# Designing a minibinder against a phasin domain-containing protein

Target sequence: MVDTETYKATVEKVTAASNQAFKDGVEKTLGALNEVNTLSKANVEAVVESLTAATKGAETVGAQAAAYTKKSWEEAVTAAKTLSSAKSVQEVIELQSSYAKSALEAYVSEMNALTETLSASFKDTFKPLNARMTATVEKFQSYR

Starting binder sequence: SLEKKFRKAVKEWIKAYKRFQKAAKRFFKAIFRGESGETIMEKFEEVYKAAVEFLKADLKANEAWEKLIKEKNSH

In silico complex, binder last:
């Protein structure tokens, strides 16, 4: 059986960069459990890894969205400047159509990229736990 | 019986895992939708609480398992 001190050391290693409130909450939860066996230790480690992966995924998705917003704004400003230099009604129509097409294509491309990143982040969050869930179910089934 | 208690504990363990996954999905959706930082942090707190409930259910399922195996090995 894994003792409480080893359990706490594992949690502290993974959450060292976390704020004190999360660390205190995890330590309170561990103290209330009284005893941790080998399977429970592995699942706690996987939960800590999952929470870490979730924060990393959030950062990645947020950065992608912010970058798109900045690029979209810059392209809108460029389009407005180009329209202000138009010499004919025909040129205005062509410039507006070209910008609308480019903006739609960029929007669709970004939505696909964000969806892919969201899906990957969710998968990364639960990859360690899914492995532990499989191992635990196999253990439970071996003595039914 | 011990077997009935174990099966119930395993069912609750699976439910707690599914709730944990659902909370994480809501968290990522909040980020995708560009919701406020306050809402995103609230959704992450929900993920943490669901993770704690999963760990509690995990402990209960393992305790029920140990009792069941101890009885079987005594016969």
């Amino acid at each position: 059986m894994v003792d409480t001190e080893t359990y706490k050391a594992t949690v502290e290693k993974v959450t060292a960069a976390s704020n004190q409130a999360f660390k205190d909450g995890v330590e309170k939860t561990l103290g209330a459990l009284n005893e941790v066996n080998t399977l429970s230790k592995a699942n706690v480690e996987a939960v800590v890894e999952s929470l870490t992966a979730a924060t990393k995924g959030a950062e990645t998705v947020g950065a992608q969205a912010a970058a798109y917003t900045k690029k979209s704004w810059e392209e809108a400003v460029t389009a407005a400047k180009t329209l202000s230099s138009a010499k004919s009604v025909q040129e205005v129509i062509e410039l507006q159509s070209s910008y609308a097409k480019s903006a739609l294509e960029a929007y669709v491309s970004e939505m696909n990229a964000l969806t892919e990143t969201l899906s990957a982040s969710f998968k990364d969050t639960f990859k360690p736990l899914n492995a532990r869930m499989t191992a635990t179910v196999e253990k439970f089934q071996s003595y039914r | 019986s011990l077997e009935k208690k174990f099966r119930k504990a395993v069912k609750e363990w699976i439910k707690a895992y599914k709730r944990f996954q659902k909370a994480a999905k809501r968290f990522f959706k909040a980020i995708f939708r560009g919701e406020s930082g306050e809402t995103i942090m609230e959704k992450f707190e929900e993920v943490y609480k669901a993770a704690v409930e999963f760990l509690k259910a995990d402990l209960k399922a393992n305790e029920a398992w140990e009792k069941l195996i101890k009885e079987k090995n005594s016969h």

All structures and binding changes described here are computational predictions, not experimental observations.

## Step 1: Val47→Ala, Asp58→Asn, Ile69→Arg

With these three swaps, the binder scores about level with the starting design, which remains the baseline. Binder Asp58 hydrogen-bonds to target Ser40 and Asn43, whereas Asn58 keeps only the Asn43 bond. Ala47 gives up a faint contact with target Leu51, and Arg69 only grazes target Tyr143, where isoleucine rests firmly. The negative charge at position 58 appears dispensable.

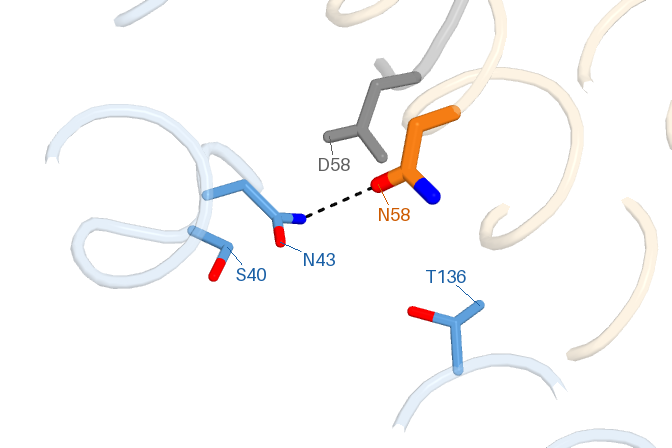
Asp58→Asn beside target Ser40, Asn43 and Thr136, with the old side chain gray, the new one orange and target residues blue. Only one of the repeated predictions is pictured each time, with dashes for its possible hydrogen bonds; the text counts only contacts that most of the models share.

## Step 2: Lys29→Arg

Lys29→Arg is expected to leave affinity essentially unchanged, and the baseline stays. The lysine only brushes target Leu118, and arginine finds no lasting partner. Exchanging positive side chains at the rim of an interface often matters little.

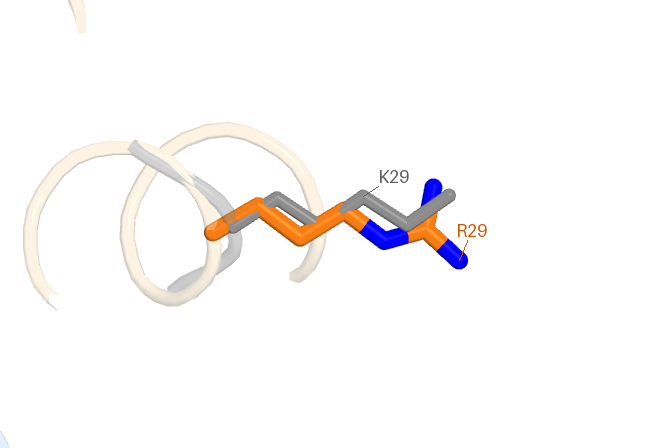
Lys29→Arg, with no target residue near enough to be drawn.

## Step 3: Phe6→Met, Trp13→Ser, Trp65→Ile

This combination is predicted to destabilize the complex and is dropped. Binder Trp13 spreads across target Met133, Thr136, Val137 and Phe140, a mostly nonpolar surface that serine hardly reaches. Ile65 loses target Tyr143, Met6 picks it up, and the binder shifts. Losing the broad ring at 13 is a plausible cause, though no swap is tested alone.

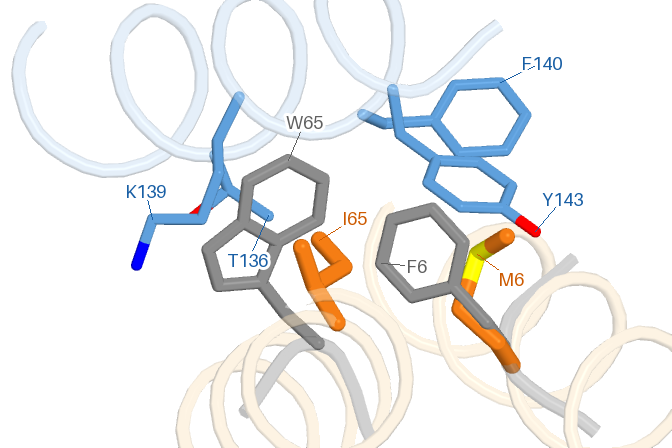
Trp65→Ile and Phe6→Met near target Lys139, Phe140 and Tyr143, with the old binder laid onto the new pose.

## Step 4: Phe20→Arg, Ala24→Ile, Asp58→Ser

The variant scores far below the baseline and is discarded. It cannot be placed reliably on the target, so its contacts are unknown. In the baseline, binder Phe20 and Ala24 meet target Phe126, Phe20 also meets target Leu129, and Asp58 supplies hydrogen bonds. Burying arginine's charge in that oily patch is a likely problem.

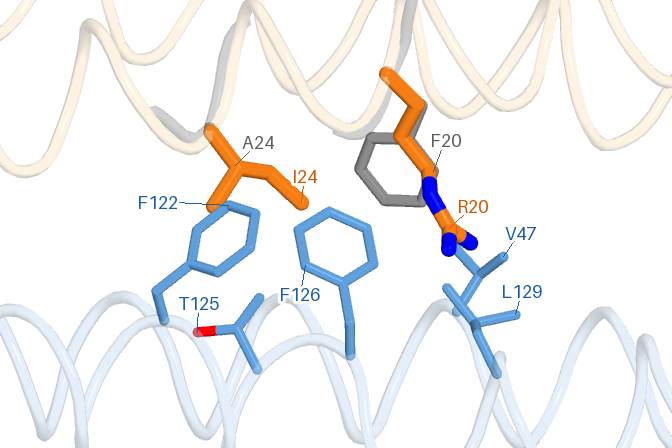
Phe20→Arg and Ala24→Ile laid onto the earlier pose, near target Phe122, Phe126 and Leu129.

## Step 5: Ile31→Glu, Val52→Asn, Ala61→Leu

These swaps are expected to reduce affinity sharply, and none is kept. No dependable binding arrangement emerges. Originally, binder Ile31 lies against target Ala58 and Val61, binder Val52 against target Thr29, and binder Ala61 against target Phe140. Added polarity at 31 or 52, or crowding at 61, could each be responsible.

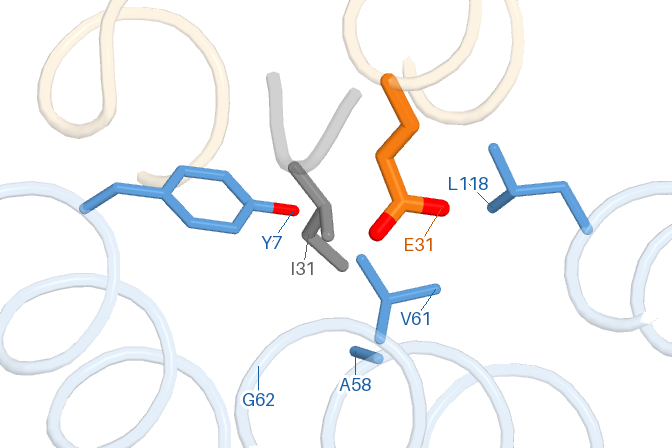
Ile31→Glu near target Ala58, Val61 and Leu118.

## Step 6: Leu59→Phe

By the score, Leu59→Phe is roughly equivalent to the baseline, so leucine stays. Both side chains lean on target Leu33, and the larger ring finds no additional partner.

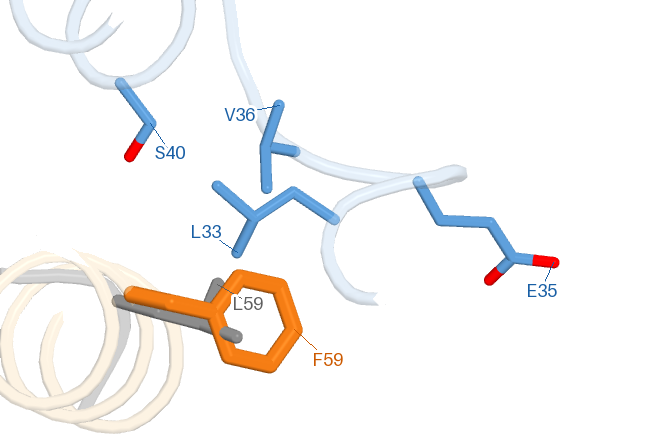
Leu59→Phe near target Leu33, Val36 and Ser40.

## Step 7: Trp65→Phe

Trp65→Phe is predicted to stabilize the complex and enters the baseline. Phenylalanine preserves tryptophan's contacts with target Lys139, Phe140 and Tyr143, while neighboring binder Glu66 gains a salt bridge to that lysine. The smaller ring may fit this surface more comfortably while still covering its aromatic residues.

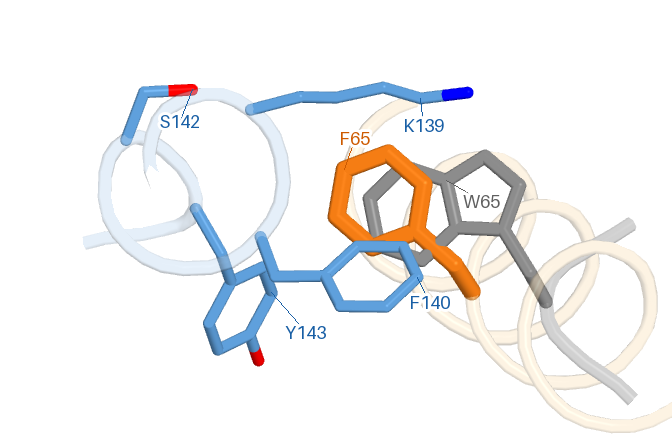
Trp65→Phe against target Lys139, Phe140 and Tyr143.

## Step 8: Glu3→Met, Ile40→Gln, Ala51→Phe

This set is far inferior by the score and is rejected. Its position on the target is uncertain. In the baseline, binder Ile40 contacts target Val14, binder Ala51 just reaches target Val47, and binder Glu3 skims target Tyr143 and Arg144. Phenylalanine may be too bulky at 51, or glutamine too polar at 40.

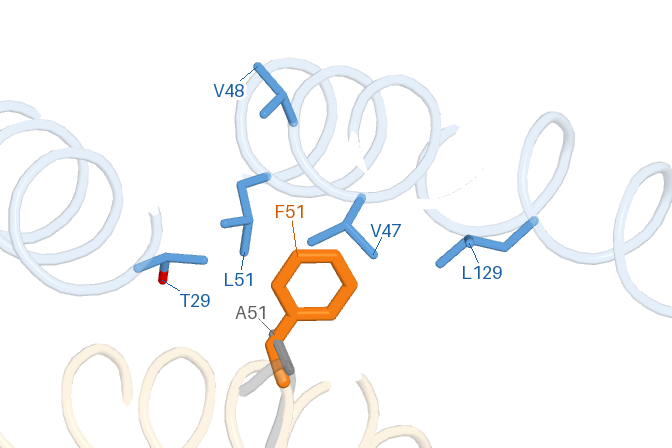
Ala51→Phe laid onto the earlier pose, near target Thr29, Val47 and Leu51.

## Step 9: Phe6→Ala, Phe27→Trp, Lys29→Asp

Together these swaps are predicted to destabilize the complex greatly, so the baseline holds. Ala6 loses target Phe140, as does binder Trp13, and binder Glu66 loses its salt bridge. Trp27 extends the contact with target Ala58 to Ala54 and Thr55, while position 29 stays unengaged. Either a gap at 6 or excess bulk at 27 could explain the result.

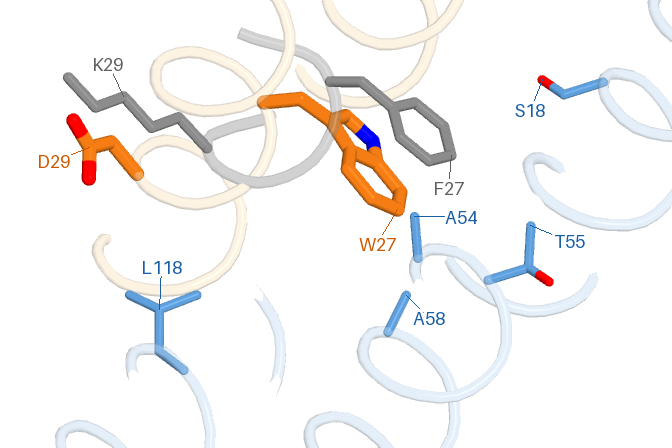
Phe27→Trp and Lys29→Asp with target Ala54, Thr55, Ala58 and Leu118.

## Step 10: Phe6→Leu, Gly37→Gln, Leu55→Phe

The resulting design scores far below the baseline and is set aside. Without a trustworthy model of its complex, only the old contacts offer clues. Binder Phe6 meets target Phe140, binder Gly37 grazes target Val14, and binder Leu55 nestles against target Val44 and Val47. Larger side chains at 37 or 55 might hold the helices apart.

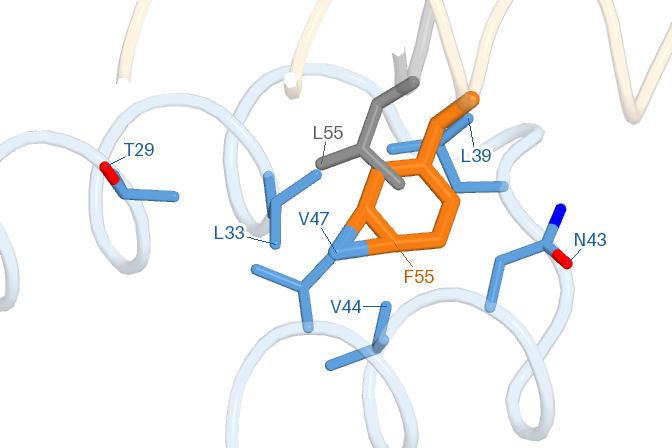
Leu55→Phe among target Asn43, Val44 and Val47.

## Step 11: Phe6→Leu, Phe28→Leu, Ile69→Lys

This trio is expected to reduce affinity greatly and is not adopted. Leu6 and Lys69 retain their target partners, Phe140 and Tyr143. Leu28 keeps target Ala54 and gains Phe122, but lets go of Gly57, Leu118 and Ser121. Binder Tyr17 and Phe20 also lose target Phe126. The contacts cast suspicion on position 28 without isolating it.

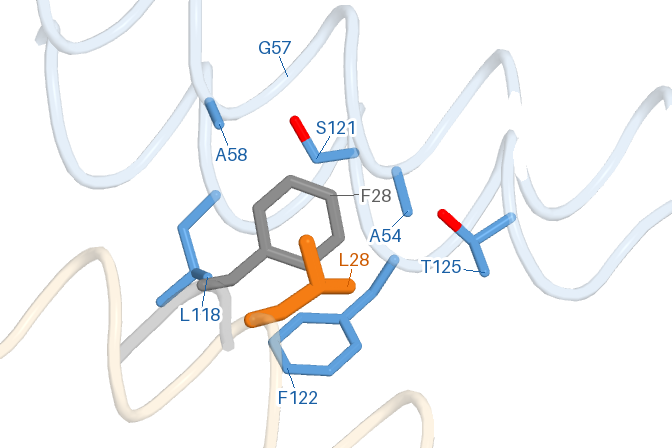
Phe28→Leu among target Ala54, Gly57, Leu118, Ser121 and Phe122.

## Step 12: Phe20→Trp

Phe20→Trp alone is far inferior by the score, and phenylalanine stays. Tryptophan keeps target Val47 and Leu129 but trades Leu51 and Phe126 for Ser50. Binder Tyr17 and Lys72 lose hydrogen bonds to the target backbone. The double ring is probably too large here, disturbing the fit even at a distance.

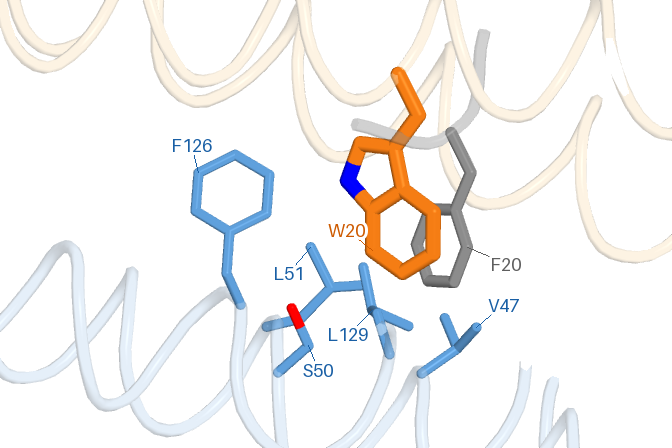
Phe20→Trp among target Val47, Ser50, Leu51, Phe126 and Leu129.

## Step 13: Phe20→Leu, Phe54→Tyr, Leu68→Ala

This variant scores above the baseline and replaces it. Leu20 retains only target Phe126, Tyr54 keeps target Val47 and Met133, and Ala68 still meets target Tyr143. Elsewhere, binder Glu3 reaches target Tyr143, binder Leu55 reaches target Asn43, and binder Lys72 hydrogen-bonds to the backbone of target Arg144. Less bulk at 20 and 68 may let the helices settle, but the credit belongs to the whole set.

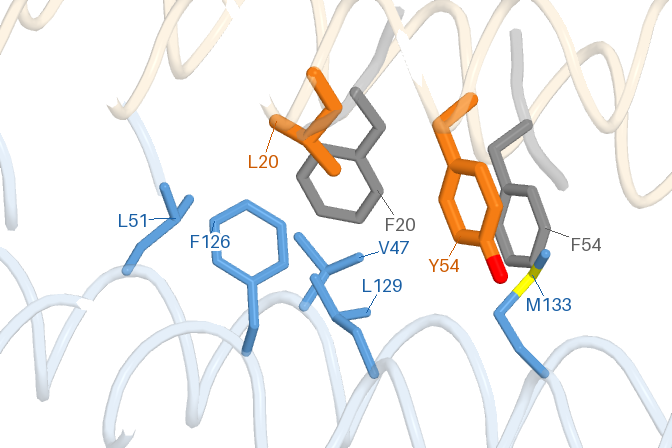
Phe20→Leu and Phe54→Tyr near target Val47, Phe126, Leu129 and Met133.

## Step 14: Ala24→Ile, Asp58→Ser, Glu66→Val

These swaps are expected to enhance affinity, and all join the baseline. Where Ala24 meets target Phe122 and Phe126, isoleucine meets target Thr125 and Phe126, perhaps filling the space better. Binder Leu20 moves from target Phe126 to Leu129. Ser58 preserves the hydrogen bond to target Asn43, while Val66 forfeits the salt bridge to target Lys139, which therefore seems nonessential.

Ile24 and Ser58 also appear in step 4. That points to Arg20 as the problem there, although the surrounding sequence differs.

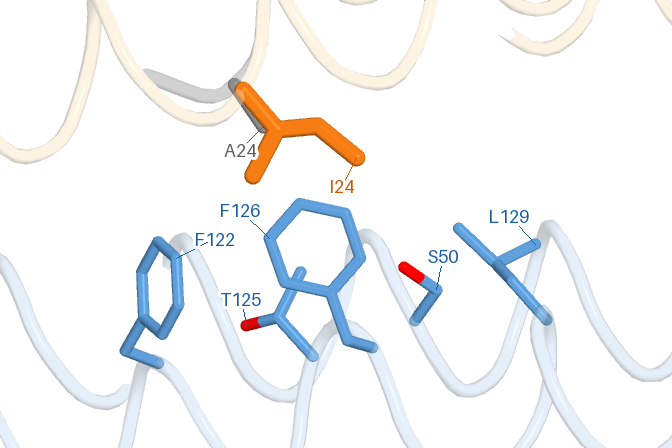
Ala24→Ile beside target Phe122, Thr125 and Phe126.

## Step 15: Glu3→Asp, Val10→Glu, Glu38→Arg

The predicted stability of the complex hardly moves, and the baseline is retained. Asp3 adds a hydrogen bond to target Tyr143, and Glu10 keeps target Phe140 while forming a salt bridge with target Arg144. Position 38 has no persistent partner either way. The new polar bonds may only repay the cost of displacing water.

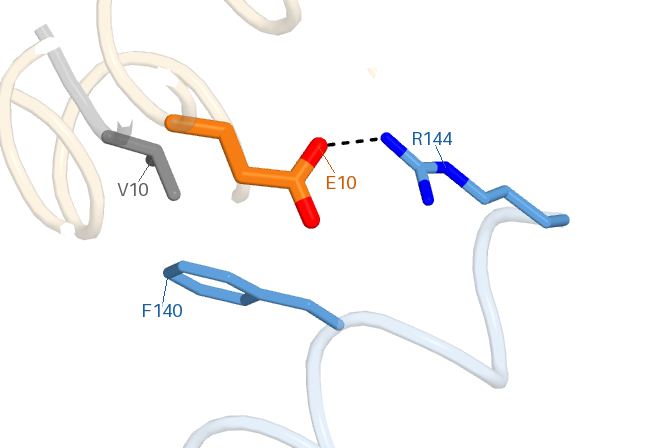
Val10→Glu beside target Phe140 and Arg144.

## Step 16: Tyr17→His, Met41→Tyr, Phe44→Trp

This combination scores far below the baseline and goes no further. His17 and Tyr41 keep their predecessors' partners. Trp44 retains target Leu51 and Thr55 and adds Val14, Thr15 and a hydrogen bond to Ser18. However, binder Glu3 and Phe6 lose target Tyr143, and binder Trp13 loses target Val137. The contacts do not readily explain so large a drop.

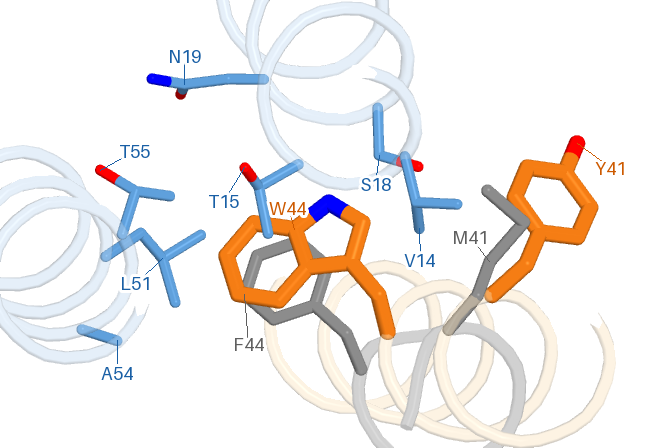
Phe44→Trp and Met41→Tyr near target Val14, Ser18, Leu51 and Thr55.

## Step 17: Phe27→Trp

On its own, Phe27→Trp is predicted to destabilize the complex severely and is rejected. Tryptophan keeps target Ala54 and adds Ala58, but binder Ile31, Phe44 and Tyr54 lose target Leu118, Thr55 and Met133, respectively. The larger ring may act as a wedge, here and possibly in step 9.

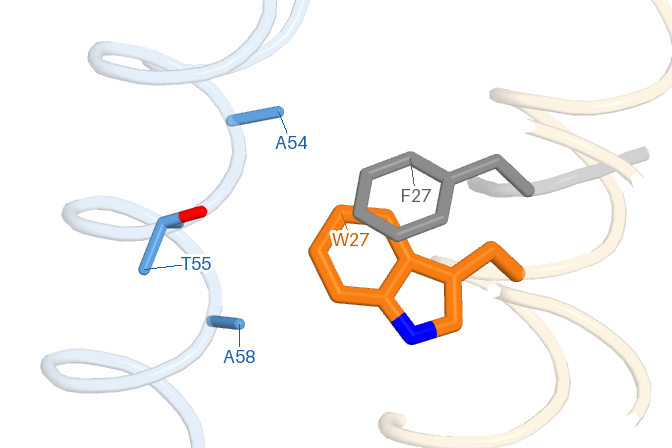
Phe27→Trp against target Ala54, Thr55 and Ala58.

## Step 18: Trp13→Phe, Leu55→Met, Phe65→Trp

The variant is inferior by the score, leaving the baseline in place. Phe13 loses target Val137, and Trp65 loses target Tyr143. Met55 trades target Asn43 for Thr29 and Leu33. Undoing the favorable swap of step 7 probably contributes, as may the reduced coverage at 13.

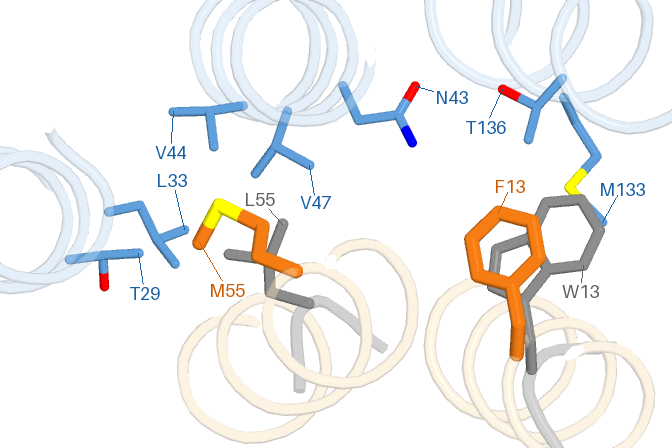
Leu55→Met and Trp13→Phe near target Leu33, Val44, Val47, Met133 and Thr136.

## The final design

The best design is the baseline from step 14, which scores far above the start. It carries Phe20→Leu, Ala24→Ile, Phe54→Tyr, Asp58→Ser, Trp65→Phe, Glu66→Val and Leu68→Ala.

Final binder sequence: SLEKKFRKAVKEWIKAYKRLQKAIKRFFKAIFRGESGETIMEKFEEVYKAAVEYLKASLKANEAFVKAIKEKNSH

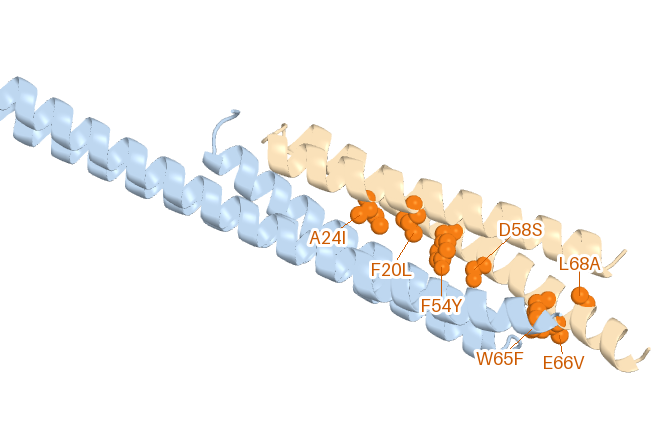
The final complex, with the target pale blue, the binder pale orange and side chains that differ from the start as orange spheres.

## What this target wants from a binder

The predictions favor a long, mostly nonpolar face spanning both binder helices. Aromatic binder residues Phe6, Trp13 and Phe65 surround target Phe140, with phenylalanine preferred to tryptophan at 65. At the other end, binder Phe27, Phe28, Ile31 and Phe44 cover the surface around target Leu51, Ala54 and Leu118.

In the middle, the favored combination has aliphatic side chains at binder positions 20, 24 and 55, and tyrosine at 54. Binder Tyr17 and a small polar residue at 58 supply hydrogen bonds to target Asn130 and Asn43. Most of these preferences rest on grouped swaps.

The predictions argue most directly against tryptophan at binder positions 20 and 27. More tentatively, they disfavor charge at 20 or 31 and smaller side chains at 6, 13 or 28. Overall, they favor side chains sized to fit over those that simply add contacts.